Interviewer: The target is an HTH asnC-type domain-containing protein.

Target sequence: MKLDAYDRKILAALQRDGRLSNVQLAEEIGLSPSPCLRRVRMLEEAGVIRGYQANLDRDEVGLGLTVFVGVRVERHTDEHSEAFHRAVAALPEVISAFLVSGESDFLLQVVVPDLRAYDRFLTGSLLKLPGVSDIRSNFAIHTVKTPGALPLGHLPA

Starting minibinder: SREQVRLLDSLIEQFEQAVAQGAPPREIRRLAVQVFDLAGRILPSLEEPVRKRQVAKLDEARALWKATRARWAAARARGESPSSQ

A model of the two together, with the target as the first chain:
């Protein structure tokens, strides 16, 4: 699907406020309501807009500790690698996980209430993941910027 | 190892003393980073009794660090700029 300048404006507006009514969105981007709604539906059907969800403040919901976890895994087969992926996907404390370059094989973002909760998660879950040979924990000791809107400046004006 | 645990204990004490003595923010931040950098490297390898003891100390150190940063932020809001970062 090719995105045009109206599509970019729609995406930017919805990333700022996903609760905009179609009339408000159309007014902001310079379309009448009918073509605006059609474009939003096309973006949703194409999977460009994957869904809508509330943005929660981690501290306000009691998840005051973020840990970036480097995991090294001894690989034996592709099946063992898939078992690791499924096990990680099942851990709610892990809000993202990537196969990465460098000394670790995977980089996980873990959110928990405090260090006591992290210790229980580390020993009860992370160290039990299939094939784990090493774990390195990088504690986020201060949040400088929270995850936000994706930049769209590379798209057509 | 026992030597790394002693180093971690020493860094925590230095951090706590620096806060209590009103050391420059840059020094306190450096010590906080050193504490948690070492903790992240060694905690997975510690045996449970030692690990739980260190986790308790680190939880307190993190609380102290957060409170210290909050005090600095409040001071800047009142126009009381610290001389260093």
């Amino acid at each position: 699907m090719k995105l045009d300048a109206y599509d970019r404006k729609i995406l930017a507006a919805l990333q700022r406020d996903g609760r905009l009514s179609n009339v408000q969105l159309a007014e902001e981007i310079g379309l009448s309501p009918s073509p605006c709604l059609r474009r939003v539906r096309m973006l949703e059907e194409a999977g460009v807009i994957r869904g809508y969800q509330a943005n929660l403040d981690r501290d306000e919901v009691g998840l005051g500790l973020t840990v970036f976890v480097g995991v090294r895994v001894e690989r034996h087969t592709d099946e063992h690698s898939e078992a690791f992926h499924r096990a990680v996907a099942a851990l709610p404390e892990v809000i993202s996980a990537f196969l990465v370059s460098g000394e670790s094989d995977f980089l996980l973002q873990v959110v928990v209430p405090d260090l006591r909760a992290y210790d229980r998660f580390l020993t009860g879950s992370l160290l039990k993941l299939p094939g784990v040979s090493d774990i390195r924990s990088n504690f986020a000791i201060h949040t400088v910027k929270t995850p936000g809107a994706l930049p769209l400046g590379h798209l057509p004006a | 190892s026992r030597e790394q645990v002693r180093l971690l204990d020493s860094l925590i004490e230095q951090f706590e003393q620096a806060v209590a003595q009103g050391a420059p923010p840059r020094e306190i931040r450096r010590l906080a980073v050193q504490v948690f950098d070492l903790a992240g490297r060694i905690l997975p390898s510690l045996e449970e009794p030692v690990r739980k003891r260190q986790v308790a100390k680190l939880d307190e150190a993190r609380a102290l660090w957060k409170a210290t940063r909050a005090r600095w932020a409040a001071a800047r809001a009142r126009g009381e700029s610290p001389s260093s970062q």

Designer: All structures and binding effects here are computed, not measured.

Interviewer: Does Q4G+D59Q impair predicted binding?

Designer: No, it is left about the same, so the starting binder remains the working design. Binder position 4, in helix 1, makes no steady contact either way. In helix 3, D59 forms a salt bridge with target R116 but sits near the like-charged D114. Neutral Q59 gives up both and hydrogen-bonds to the target's L115 backbone, perhaps an even trade.

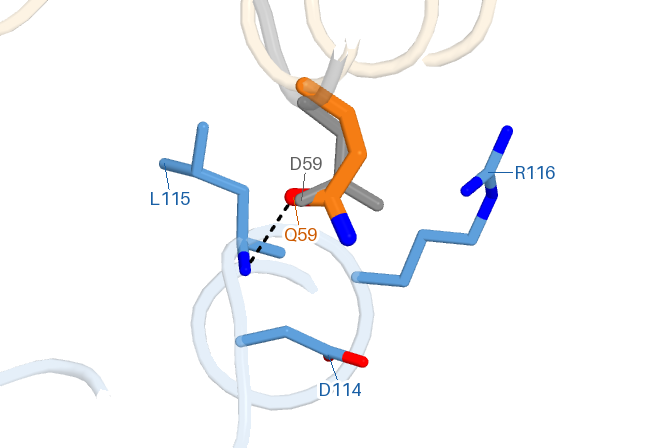
D59Q beside target D114, L115 and R116, with the old side chain gray, the new one orange and target residues blue. Dashes in these pictures mark polar contacts in a single prediction; a bond that most other predictions lack is treated as absent in the text.

Interviewer: How does V55Y+D59T+R62Y affect the computed favourability of binding?

Designer: It goes down. All three lie in binder helix 3. Y55 loses valine's contact with target R116, the short T59 loses the salt bridge and only grazes L115, and Y62 lacks arginine's hydrogen bond to the target's G64 backbone. Any of these losses could contribute.

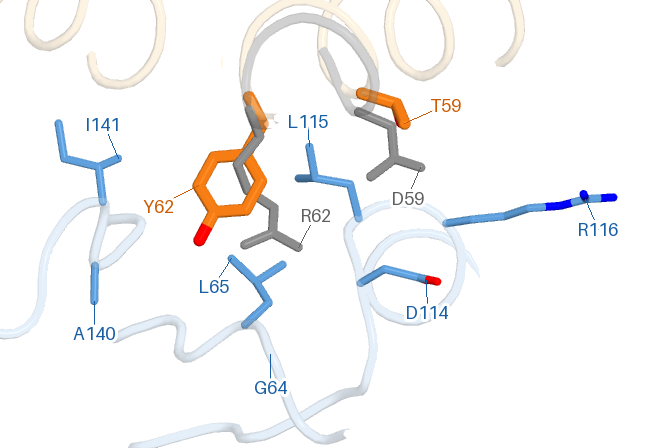
R62Y and D59T near target G64, L65, L115 and R116.

Interviewer: Verdict on F36Y+K66W?

Designer: Predicted to be detrimental. In binder helix 2, Y36 rests against target F139 and I141 just as phenylalanine does. K66 only brushes the target, and W66 finds no steady partner. A hydroxyl may suit that hydrophobic patch poorly, but the contacts don't explain the drop.

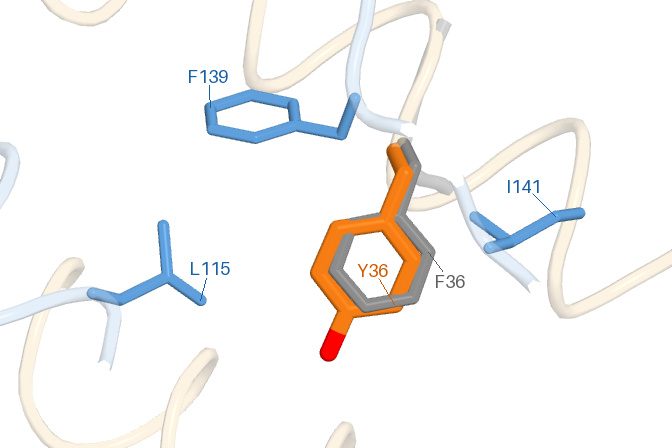
F36Y with target L115, F139 and I141.

Interviewer: Is R51F+R69Q expected to impair binding?

Designer: Yes, severely, and the mutant has no reliable modelled placement. In the working design, these arginines sit far apart on helix 3: R51 pairs with target D119 and lies against T123, while R69 hydrogen-bonds to target H142. Phenylalanine cannot make a salt bridge and glutamine has less reach, so both anchors may be weakened.

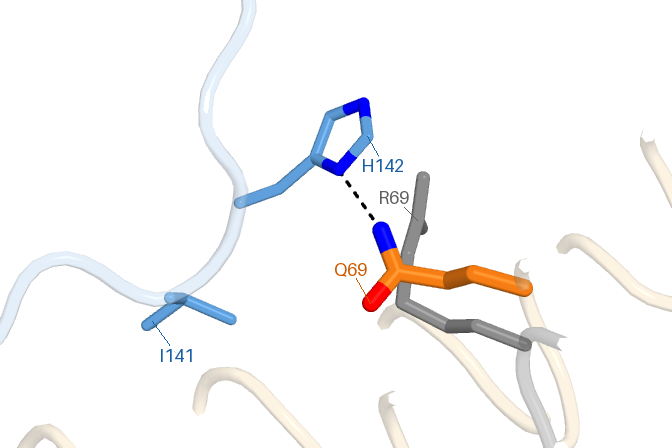
R69Q near target I141 and H142.

Interviewer: What does F36I+A39E+R62N do to predicted binding?

Designer: It falls sharply, leaving the pose uncertain. The mutant removes the ring touching target F139 and I141, puts a charge where binder A39 grazes F139, and shortens the side chain that reaches target G64, L65 and L115. I suspect poorer coverage of this hydrophobic surface, but cannot single out one mutation.

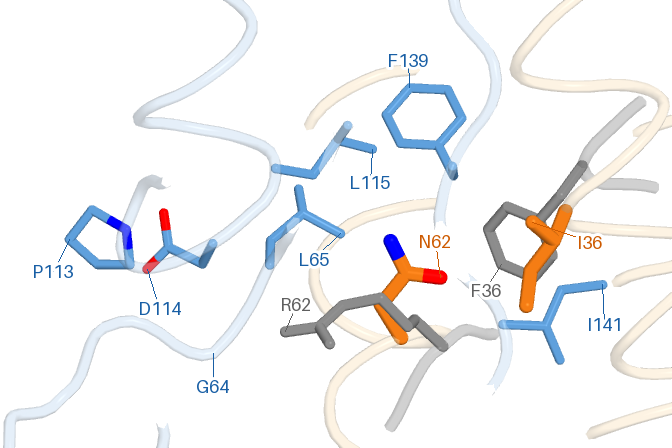
F36I and R62N among target G64, L65, L115, F139 and I141.

Interviewer: And the verdict on V33I+P44H+V55E?

Designer: Strongly detrimental in the prediction, with no dependable pose. In the working design, V33 skims target I141, P44 touches I135, and V55 nestles against L115, R116 and D119. Glutamate at 55 could be repelled by D119, though the two bulkier helix 2 residues may also matter.

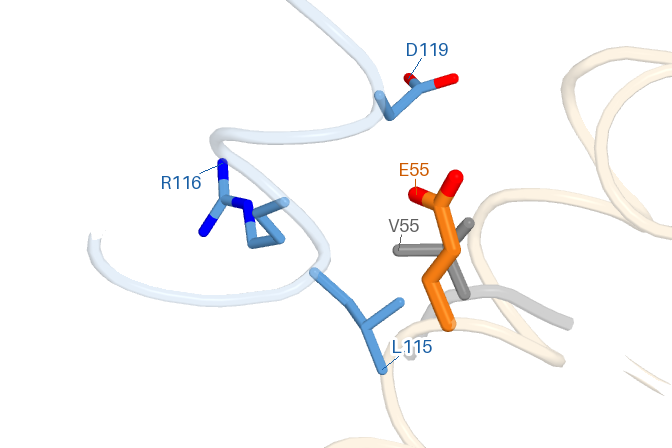
V55E beside target L115, R116 and D119.

Interviewer: Does P44D+R51E impair modelled binding?

Designer: Yes, despite new hydrogen bonds from binder D44 to target S137. The charge reversal at 51 removes the D119 salt bridge and the T123 contact. Binder G40 also loses its backbone hydrogen bond with S137, and binder D59 its salt bridge with R116. The losses apparently outweigh the gains.

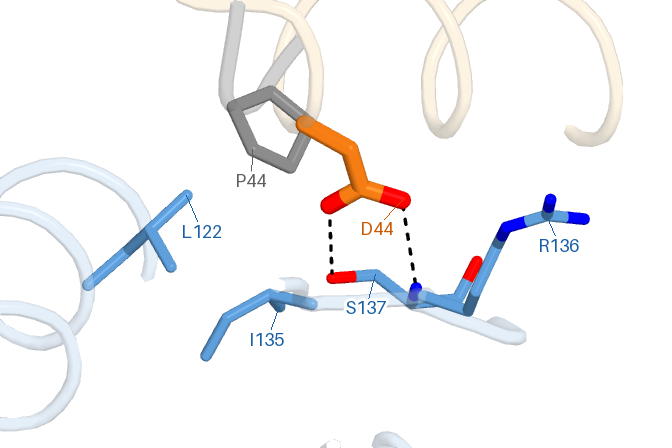
P44D with target L122, I135, R136 and S137.

Interviewer: How is the computed favourability of binding affected by P44A+D59Q+W65Y?

Designer: It goes up greatly, and this becomes the working design. A44 touches target L122 as well as I135, and binder L43 and R41 now reach L122 and R136. Replacing proline may let helix 2 settle against the target. Q59 again bonds to the L115 backbone, while Y65 stays on target I141 without tryptophan's hydrogen bond. D59Q made little difference alongside Q4G, which points toward the other two mutations or the combination.

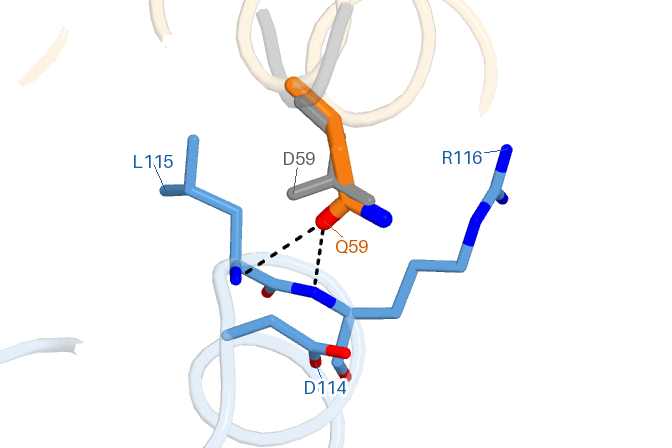
D59Q next to target D114, L115 and R116.

Interviewer: Verdict on F36Y+R51V+L58A?

Designer: Predicted to be very detrimental, with no trustworthy pose. Valine cannot keep R51's salt bridge to target D119, alanine trims a side chain that lightly touches target L115, and tyrosine again brings a hydroxyl toward F139 and I141. Their separate effects are unresolved.

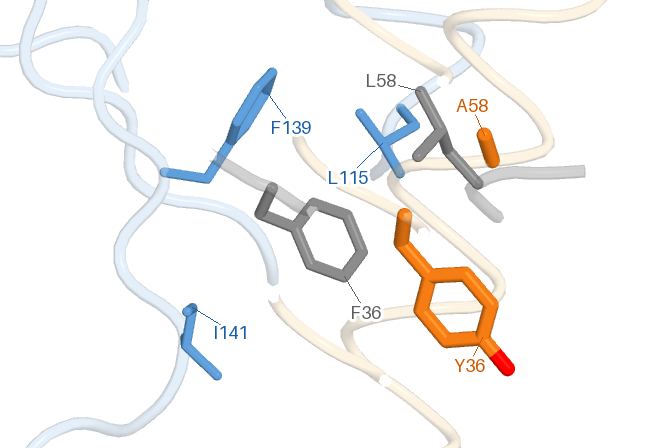
F36Y and L58A, overlaid on the working design's pose, with target L115, F139 and I141.

Interviewer: Is binding predicted to suffer with A56E+A63D?

Designer: No, it improves, and both mutations are carried forward. In helix 3, A56 scarcely reaches target R116, whereas E56 lies against it and forms a salt bridge. R116 thus regains an acidic partner, and binder K52 also pairs with target D119. Position 63 has no steady contact before or after, so these charge pairs are the likelier explanation.

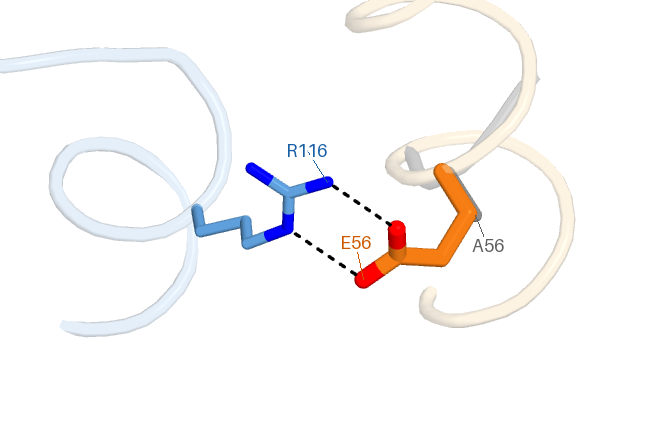
A56E beside target R116.

Interviewer: What happens to computed binding with Q59L+R62I?

Designer: It weakens. Binder L59 still touches target L115 and R116, but its side chain cannot hydrogen-bond to the L115 backbone. I62 keeps L115 while losing arginine's contact with target L65 and its bond to G64. Two backbone hydrogen bonds go unreplaced, which may be the cost.

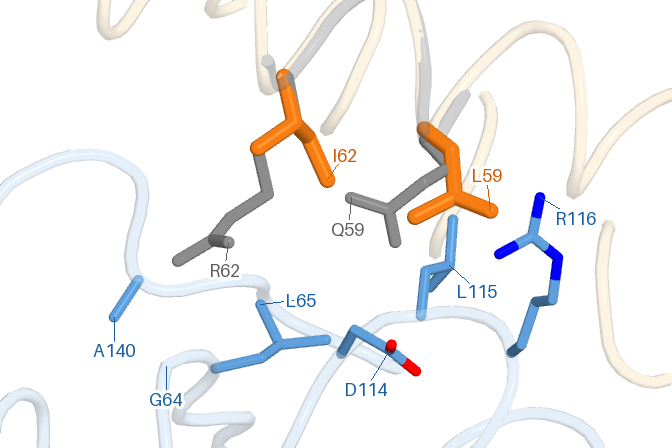
Q59L and R62I near target G64, L65, L115 and R116.

Interviewer: Your verdict on R29E+R62L+K66R?

Designer: Beneficial by prediction, making this the working design. Binder L62 sits between the hydrophobic target residues L115 and I141. It gives up the hydrogen bond to target G64, but R66, one helical turn along, supplies one where K66 had no steady contact. The two seem to divide the work of packing and bonding, though neither is tested alone. Position 29, in helix 2, has no lasting contact either way.

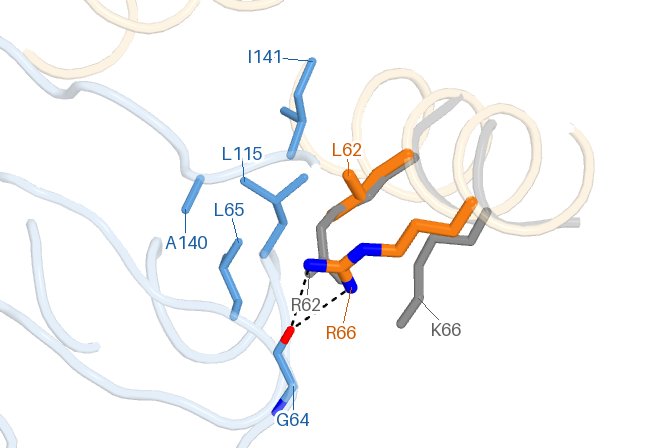
R62L and K66R with target G64, L65, L115 and I141.

Interviewer: Does E56V+R66V impair predicted binding?

Designer: Yes, greatly. V56 loses the salt bridge and packing with target R116. V66 loses the bond to target G64 and merely brushes I141. Both sites seem to need reach and polar groups, and valine offers neither.

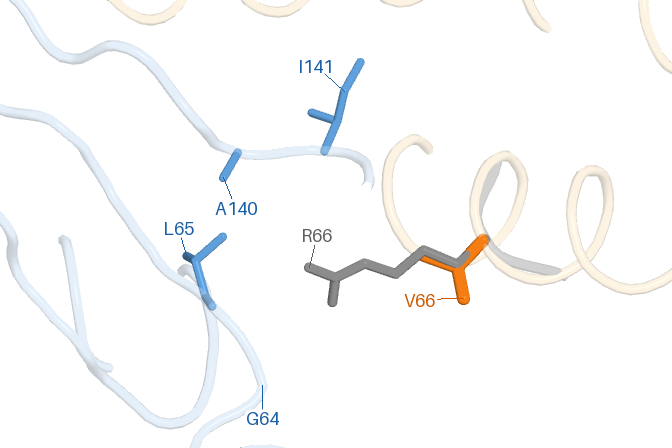
R66V near target G64 and I141.

Interviewer: How does modelled binding respond to R51M+L62F?

Designer: It drops steeply. Methionine is long but uncharged, and M51 holds neither target D119 nor T123. F62 touches target L65 instead of L115 and I141, suggesting that the ring fits leucine's space poorly.

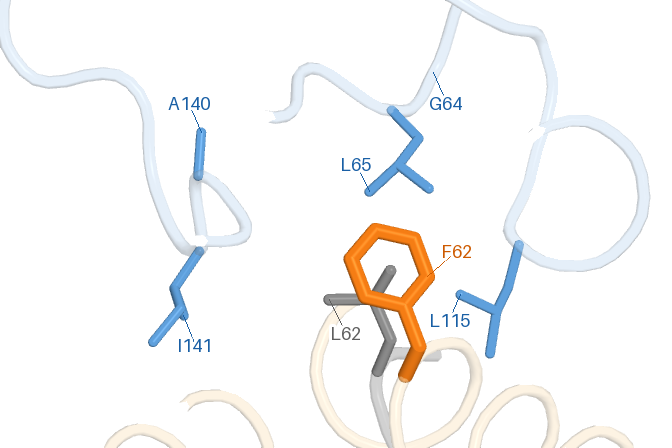
L62F among target L65, L115 and I141.

Interviewer: Verdict on G40N+R51H+Y65V?

Designer: Heavily detrimental, as computed, and no pose is convincing. Binder G40 hydrogen-bonds backbone to backbone with target S137, a close approach that a side chain could obstruct. Histidine is shorter than arginine and mostly neutral, a poor partner for D119, and valine offers target I141 less surface than tyrosine. All three could contribute.

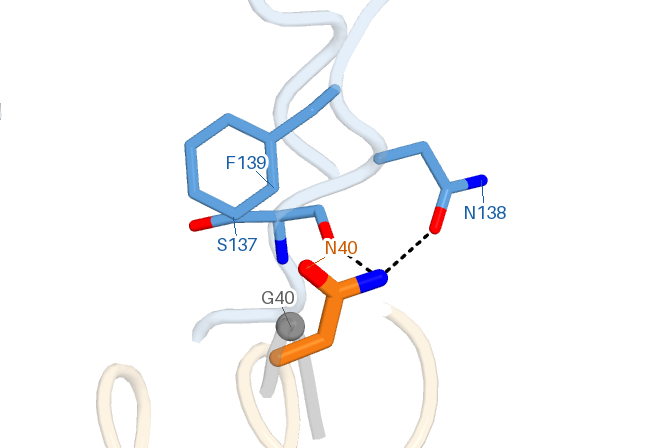
G40N beside target S137, N138 and F139.

Interviewer: Which design is best overall?

Designer: The working design, carrying R29E+P44A+A56E+D59Q+R62L+A63D+W65Y+K66R. Its interface is confidently modelled, and it is predicted to bind far better than the starting binder.

Final sequence: SREQVRLLDSLIEQFEQAVAQGAPPREIERLAVQVFDLAGRILASLEEPVRKRQVEKLQEALDLYRATRARWAAARARGESPSSQ

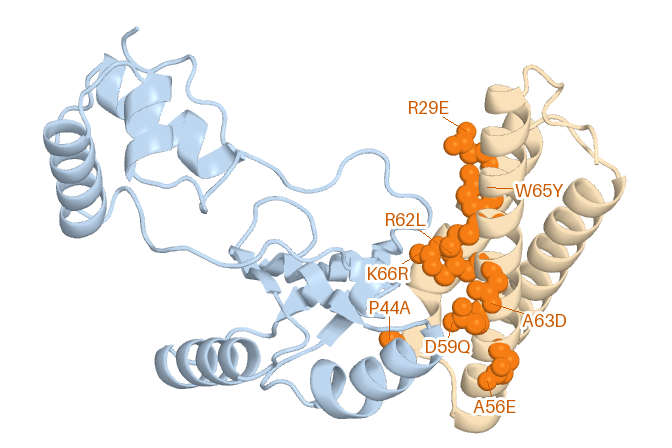
The final complex, with the target pale blue, the binder pale orange and side chains that differ from the start as orange spheres.

Interviewer: What does this target want from a binder?

Designer: Along the target's strand, the predictions favor close, mostly nonpolar contact from binder helix 2: F36 on F139 and I141, glycine at 40 against the S137 backbone, and L43 with a small A44 by L122.

From helix 3, they favor complementary charges, with R51 and K52 facing target D119 and E56 facing R116. Binder V55, L62 and Y65 cover target L115 and I141, while Q59, R66 and R69 hydrogen-bond to the L115 backbone, the G64 backbone and H142, respectively.

They argue against replacing R51, since every mutant lacking it fares worse, and against aromatic rings at 62, valines at 56 and 66, or dropping the G64 hydrogen bond without a substitute. Every mutant combines mutations, so these single-position preferences remain inferences.